Mutating a minibinder against a ubiquitin-like domain-containing protein

The target was a ubiquitin-like domain-containing protein from Heterotrichida.

Target sequence: MASRLISLDTQFIRVKTSRNETFFVTCRPRDTIRYIKSALKLMSGIPTEEMKLYLVNRLLEDDSTLYDQQVGDGCIVYLVSKKVTGEWENISLILASKDEASTFLKSTDSPGKTLV

Starting binder: SEEREELVRVFVDILERLVRRGDDKGIYELAKQYFKLIGFEDLEREVIRLAESLLEQGKTKEAKRVAYAFAKFLKKRGISSEEVDKLIKKLEQ

Modelled complex:
Amino acid sequence: MASRLISLDTQFIRVKTSRNETFFVTCRPRDTIRYIKSALKLMSGIPTEEMKLYLVNRLLEDDSTLYDQQVGDGCIVYLVSKKVTGEWENISLILASKDEASTFLKSTDSPGKTLV
Amino acid sequence: SEEREELVRVFVDILERLVRRGDDKGIYELAKQYFKLIGFEDLEREVIRLAESLLEQGKTKEAKRVAYAFAKFLKKRGISSEEVDKLIKKLEQ
């Protein structure tokens, strides 16, 4: 992270999890998904081999760049991780839980009602 | 430390980009992440500094967005801040 000082081509992506977390990762268009996973490991403690990153419903490939996979500045990417059982989280359930991303700003102090 | 100062600079850069986009939810989420990384004191200082700078530029809508998003984050964390309270009152005049 420190070696990625702000520059003209520096951007960020937003990595959202099943636990309603968002990780902001600074990056460049030519960075690979492998690099993004390394940054996420430092932030989350999740091993990189237990991560899948999705742009919507498309699985992002580790050795391809953000640019080649159409992951642009400020894009939302979903982190699917491996559960304790060894099974992968279901991306469809994660996408459904983030369906109401704007409701955070509209909601009151009753957070448990807005996710249905 | 140098590492902490770099994290503060990264926070400010992303914060400014989110403000330019009008992304109030993103501002809240960024604060949530960086609270863990740089702590409350640095987080509060930089948010207030940006909001006041925006107000001086006549960008009152943007100043309100960053201040309200941060205030909502503080409320969720149960944190009181006189400086943020003063800022909100100033913005609501």

Every structure and every effect described here came from comparing computer predictions, and none was measured.

Round 1. Y28→F — predicted call: no difference. In the binder's second helix, Y28 rested against target F104. Phenylalanine kept that contact and also reached target A101, while binder K76 picked up a salt bridge to target E100. The two rings differ only by a hydroxyl, which evidently added little on this hydrophobic patch. The starting design remained the baseline.

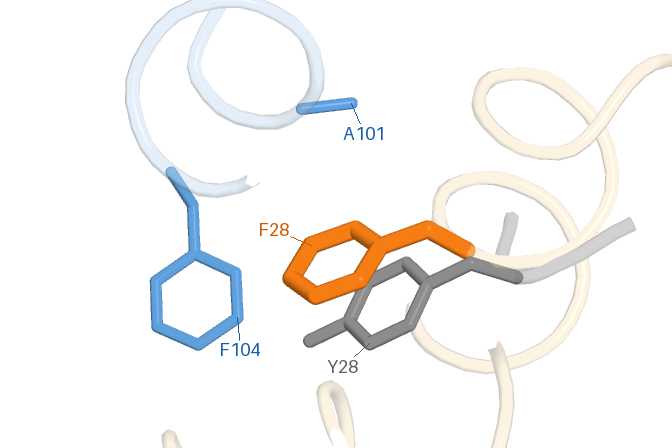
Y28→F beside target A101 and F104, with the old side chain in gray, the new one in orange and target residues in blue. Only one of the repeated predictions is pictured each time, with dashes for its possible hydrogen bonds; only those that persist from model to model count as bonds in the text.

Round 2. The paired Y28→F and E29→T mutations compromised predicted affinity for the target. The variant could not be placed reliably on the target, so there were no new contacts to inspect. In the baseline, the second helix's E29 formed a salt bridge with target K16, hydrogen-bonded to T22 and lay against T22 and F24. Since Y28→F alone had been harmless, suspicion fell on the threonine, which may have been too short to maintain that network. Neither mutation was kept.

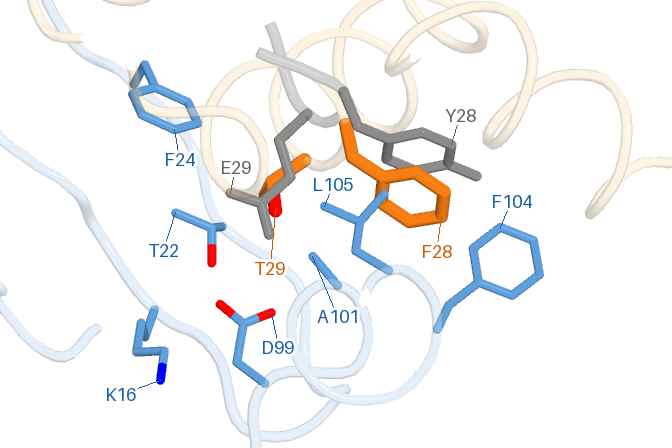
Y28→F and E29→T, shown with target K16, T22, F24, A101 and F104.

Round 3. The D24→W variant — no predicted gain, no loss. Binder D24, at the start of the second helix, only grazed target F104 and L105, and tryptophan did no more than graze L105. A large hydrophobic ring usually helps only if it can be buried, and this position seemed too peripheral for that. The baseline stood.

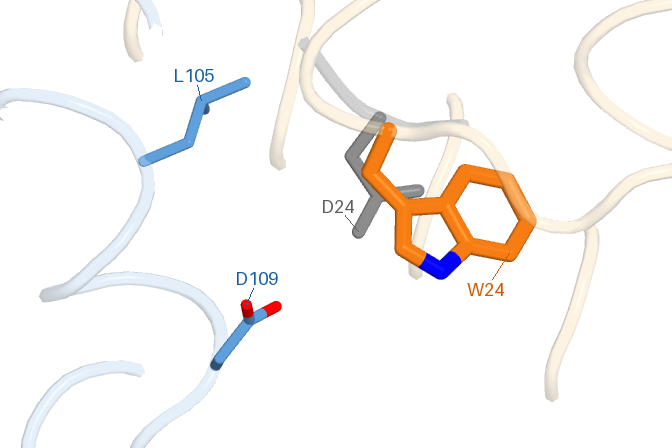
D24→W near target L105 and D109.

Round 4. Following D13→F, the binder was predicted to bind the target far more strongly. In the first helix, D13 had touched only target I6. Phenylalanine retained that contact and spread across target T10, Q11 and T26. Nearby, binder R21 gained a hydrogen bond to the backbone of target D73, while binder R17 lost its bond to the backbone of target T10.

The likely lesson was one of matching the surface. A carboxylate is costly to strip of water and gets little in return from an isoleucine, whereas an aromatic ring can cover both that isoleucine and the nonpolar parts of neighbouring side chains. This variant became the baseline.

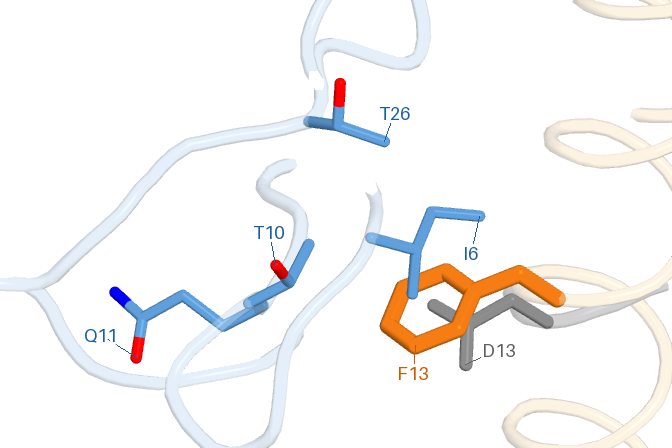
D13→F among target I6, T10, Q11 and T26.

Round 5. V10→H with K25→V — predicted call: better. In the first helix, V10 had hardly reached target I6 and T26. Histidine settled against both, as well as target S3, and hydrogen-bonded to T26 and to the backbone of target R4. In the second helix, K25 had touched target F104 but held its positive charge close to target K16. Valine removed that pairing of like charges and sat against target A101, S102 and L105, and binder Y28 now reached L105 too.

Both mutations made chemical sense, one supplying polar partners and the other suiting a largely nonpolar patch, but this round could not divide the credit. The two were carried forward together.

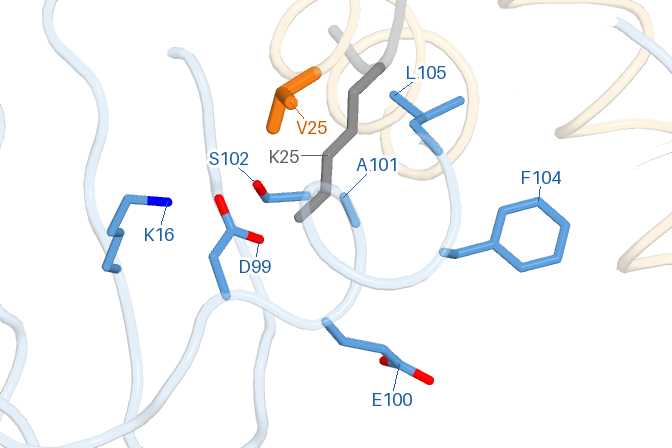
K25→V, shown with target K16, A101, S102, F104 and L105.

Round 6. The R17→K mutation spared predicted affinity for the target. Arginine at this first-helix position lay against target F12. Lysine did the same and added a salt bridge to target D73. An exposed salt bridge often yields little, because water already satisfies both charges, which may be why this one brought no benefit. R17 stayed.

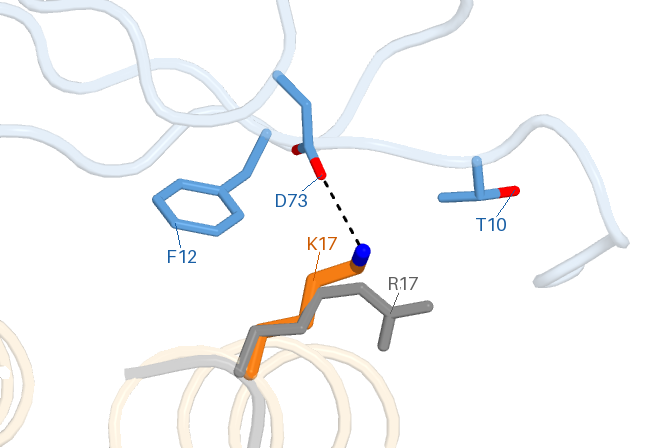
R17→K near target T10, F12 and D73.

Round 7. The Y28→F variant, now on the updated baseline — no gain and no loss in the prediction. Tyrosine was by this stage in contact with target A101, F104 and L105, and phenylalanine met the same residues. As in round 1, the hydroxyl appeared dispensable. The baseline kept Y28.

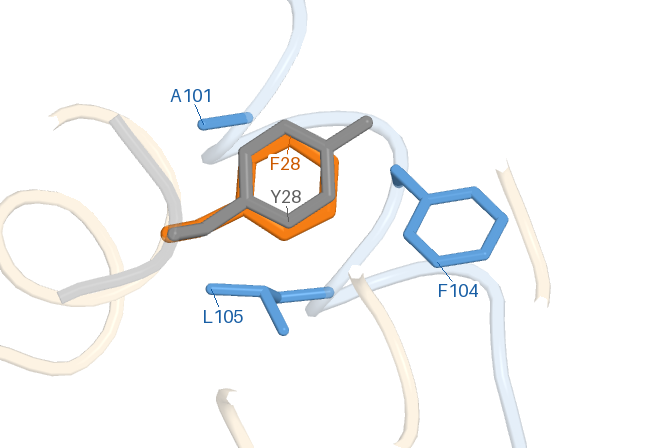
Y28→F against target A101, F104 and L105.

Round 8. Following E6→G and K76→L, the binder was expected to bind about as strongly as before. In the first helix, E6 had lain along target S3, R4 and L5, whereas glycine merely brushed S3. In the fourth helix, K76 had formed a salt bridge with target E100 and touched F104, and leucine made no lasting contact. Binder V25 and Y28 also lost some of their packing.

The contacts did not explain why so much could be shed without a penalty. These interactions may have been weak, or one mutation may have offset the other. Neither was adopted.

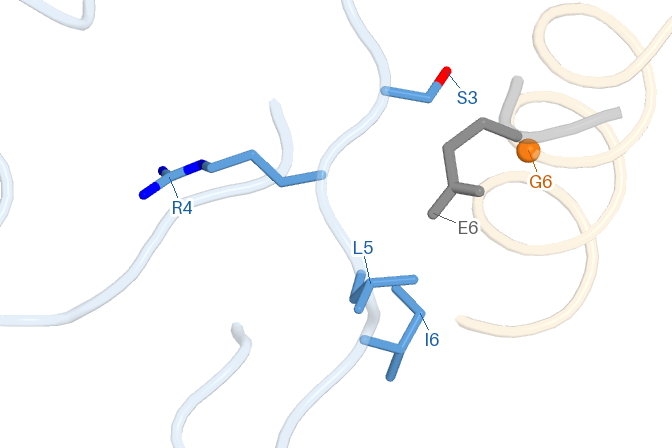
E6→G beside target S3, R4, L5 and I6.

Round 9. L18→F — predicted call: far worse. Leucine, in the first helix, fitted against target F12 and F24 on the target's sheet. Phenylalanine touched both and reached target R14, and binder K36 gained a salt bridge to target E21. Elsewhere, however, binder H10 lost its contact with target I6 and its hydrogen bond to the backbone of target R4, and binder Y28 came away from target L105.

Losses so far from the mutation suggested that the larger, rigid ring did not fit and had shifted the whole binder. An aromatic residue had paid off at position 13, where there was surface left to cover, but leucine seemed to fill this site already. L18 was retained.

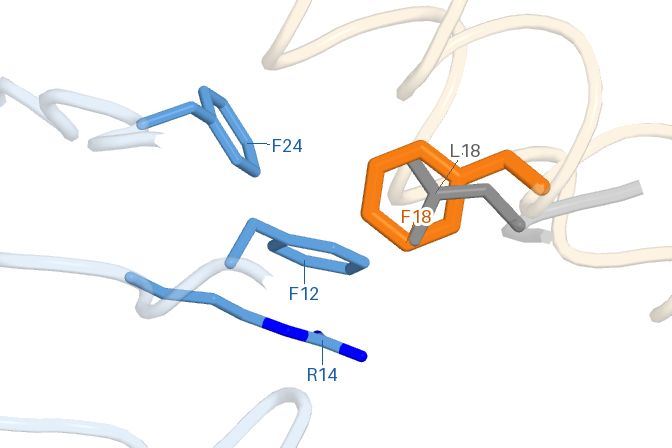
L18→F against target F12, R14 and F24.

Round 10. The E29→R mutation reduced predicted affinity for the target. In this baseline, E29 formed salt bridges with target R14 and K16, hydrogen-bonded to T22 and touched T22, F24 and A101, although it sat near the negative charge of target D99. Arginine paired with D99 and still lay against T22 and F24, but gave up the original salt bridges, the hydrogen bond and the A101 contact. Satisfying D99 apparently could not make up for those losses and for bringing a positive charge toward R14 and K16. E29 stayed.

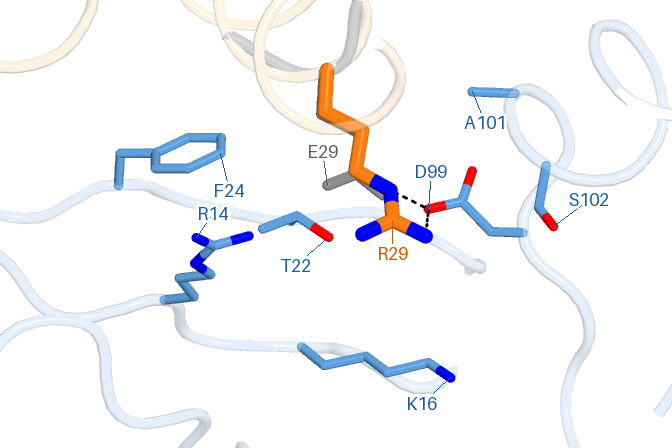
E29→R among target R14, K16, T22, F24 and D99.

Round 11. The E6→F variant — neither gain nor loss was predicted. Glutamate had contacted target S3, R4 and L5, and phenylalanine contacted just S3 and L5. The ring reached nothing new along this loop near the target's N-terminus, so extra hydrophobic bulk did not seem to be enough by itself. The baseline was unchanged.

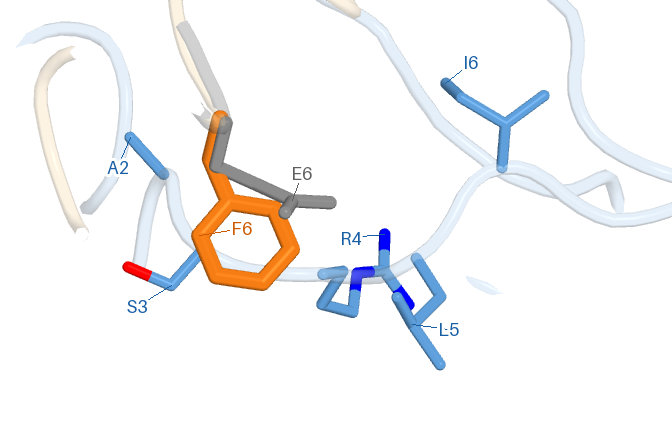
E6→F alongside target S3, R4 and L5.

Round 12. Following H10→L, the binder was predicted to bind the target more weakly. Leucine preserved the packing on target I6 and T26, but lost target S3 and could not hydrogen-bond to T26 or to the backbone of target R4. This single mutation showed that the histidine introduced in round 5 mattered in its own right, probably because its ring combined packing with hydrogen bonding. H10 was kept.

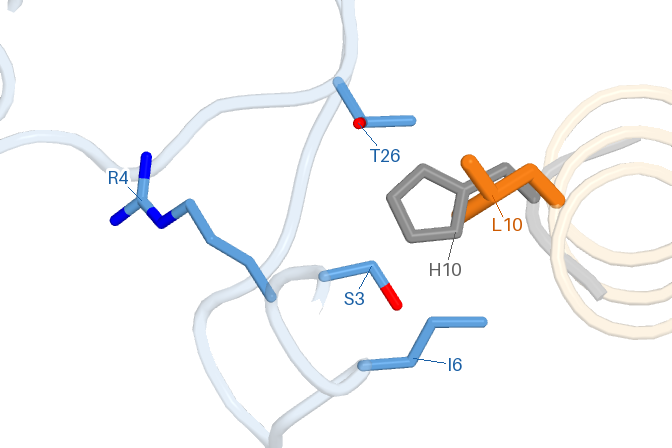
H10→L, shown with target S3, R4, I6 and T26.

Round 13. E6→I — predicted call: better. Isoleucine lay against target S3 and L5, giving up glutamate's contact with target R4. One turn earlier in the helix, binder E3 gained hydrogen bonds to the side chain and backbone of target S3, while binder K32 lost a salt bridge to target E100.

Phenylalanine had touched the same target residues without benefit, so the direct contacts alone did not explain the gain. A smaller aliphatic side chain may have let this end of the helix sit more snugly against the loop. The variant became the new baseline.

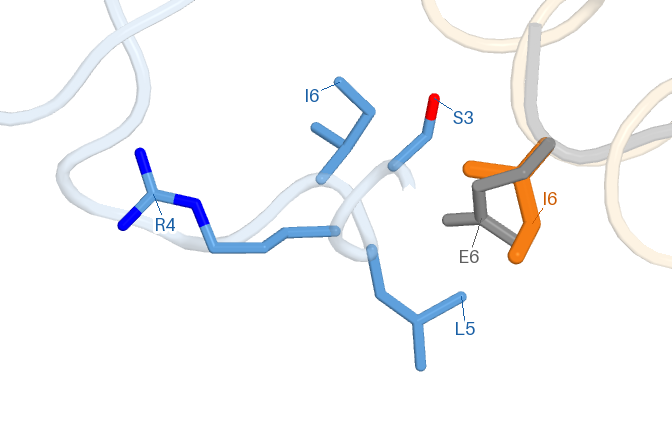
E6→I beside target S3, R4 and L5.

Round 14. The K32→H mutation left predicted affinity about where it was. K32, in the second helix, by now made only glancing contact with target E100, and histidine had no persistent partner on the target. There seemed to be little to lose at this position, and K32 remained.

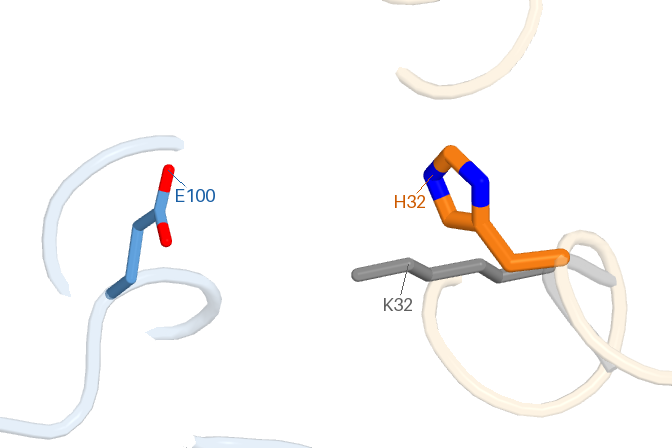
K32→H near target E100.

Round 15. The E29→Q variant — no predicted gain, no loss. Glutamine gave up the salt bridges to target R14 and K16 and the contact with A101. It still hydrogen-bonded to target T22 and lay against T22 and F24, and it formed a hydrogen bond to R14. Being neutral, it also avoided the repulsion from target D99.

Set beside the threonine and arginine results, this suggested that a negative charge was optional here. What seemed to count was a polar side chain of glutamate's length that carried no positive charge. The baseline kept E29.

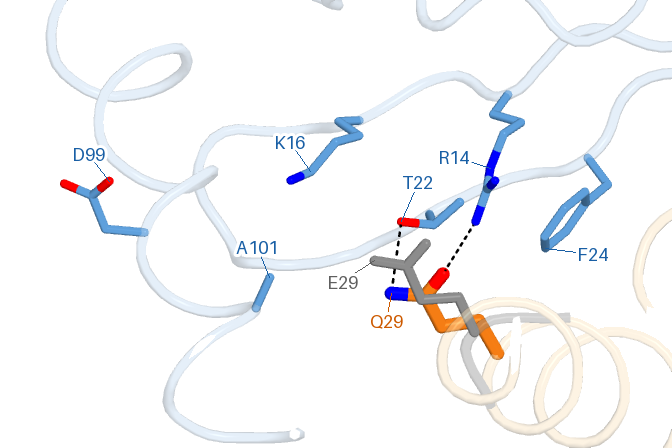
E29→Q among target R14, K16, T22, F24 and D99.

Round 16. Following K61→L, the modelled binder held the target about as strongly as before. K61, in the fourth helix, had no stable contact with the target, while leucine met target L115. That residue lies at the far end of the target's C-terminal tail, which may be too mobile to reward a lone hydrophobic contact. The mutation was not carried forward.

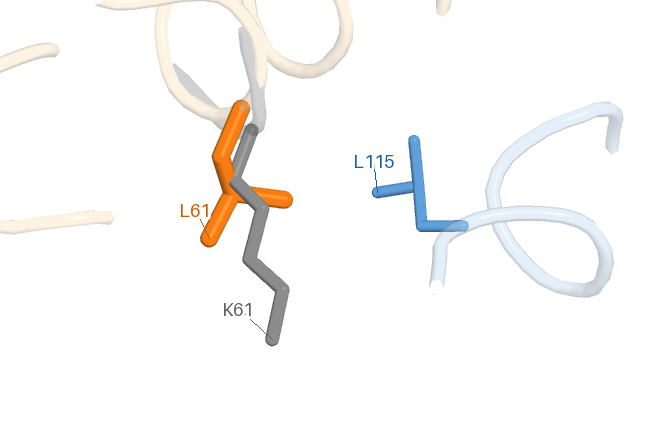
K61→L next to target L115.

Round 17. E52→N with K72→L — predicted call: no difference. Position 52, in the third helix, had no consistent contact with the target in either form. In the fourth helix, K72 had rested on target F104 and L105, and leucine kept F104 while exchanging L105 for P111. Lysine's long hydrocarbon stem can itself pack on a nonpolar surface, so this may have been an even trade. The baseline held.

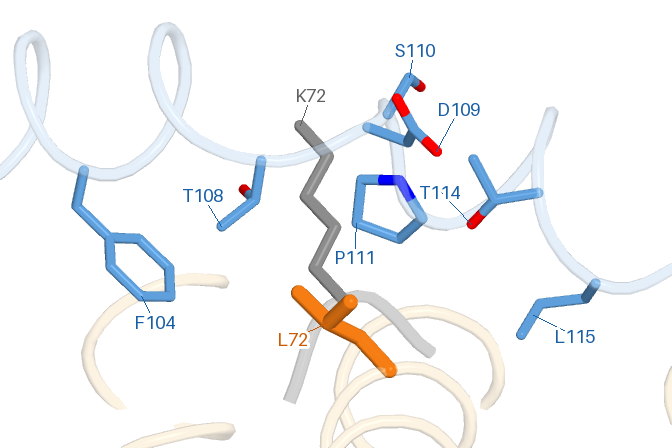
K72→L, shown with target F104 and P111.

Round 18. The I6→M and D23→Y mutations together spared predicted affinity for the target. Methionine kept isoleucine's contacts with target S3 and L5 and added target R4. Binder H10 regained contact with target S3, while binder E3 lost its hydrogen bond to that residue's backbone. In the loop between the first two helices, D23 had formed a salt bridge with target R14, and tyrosine leaned against that arginine instead. Each site traded one interaction for another, though opposing effects could not be ruled out. Neither mutation was kept.

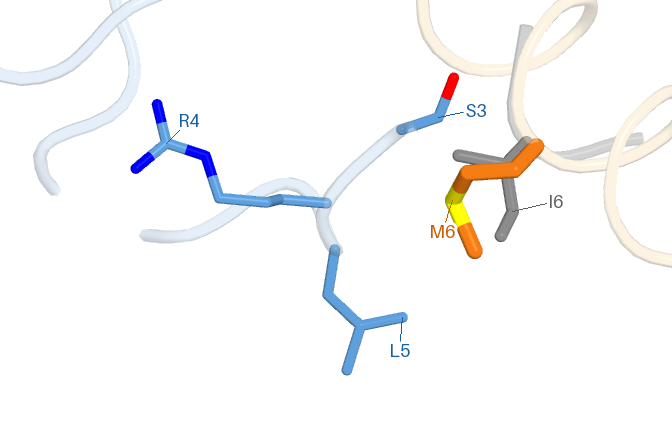
I6→M beside target S3, R4 and L5.

The best design was therefore the baseline from round 13, carrying E6→I, V10→H, D13→F and K25→V. It was predicted to bind far better than the starting design, with a confidently modelled interface.

Final binder: SEEREILVRHFVFILERLVRRGDDVGIYELAKQYFKLIGFEDLEREVIRLAESLLEQGKTKEAKRVAYAFAKFLKKRGISSEEVDKLIKKLEQ

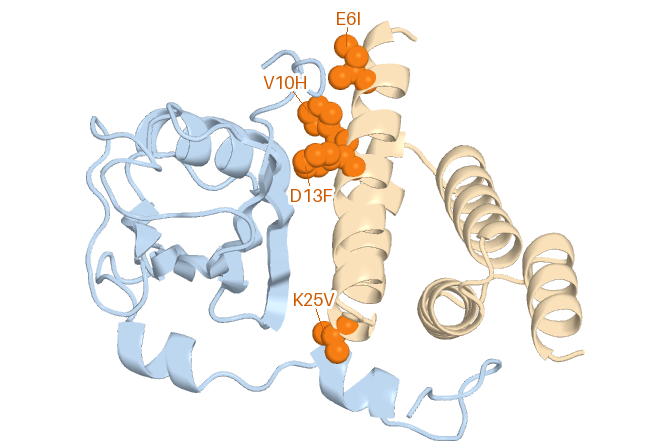
The whole final complex, with the target in pale blue, the binder in pale orange and the side chains that differ from the start as orange spheres.

For this target, the predictions favored a binder whose first helix covered the sheet and the adjoining N-terminal loop. They favored an aromatic ring at binder position 13, over target I6, T10 and Q11, which gave the largest gain. Position 10 did best with histidine, able both to pack and to hydrogen-bond to target T26 and the backbone of target R4. Position 6 suited a medium-sized aliphatic residue such as isoleucine. Binder I14, L18 and L30 formed the hydrophobic centre over target F12 and F24, with Q33 bonding to the F24 backbone, although of these only L18 was varied.

On the second helix, the predictions favored glutamate or glutamine at position 29, facing target R14, K16 and T22. Tyrosine and phenylalanine served equally at position 28, against target F104. Valine at position 25 was well matched to target A101 and L105, though it was never tested alone.

The choices to avoid, by these predictions, were a bulky ring at position 18, a purely nonpolar residue at position 10, and arginine or probably threonine at position 29. Extra salt bridges and hydrophobic contacts around the rim brought no predicted benefit.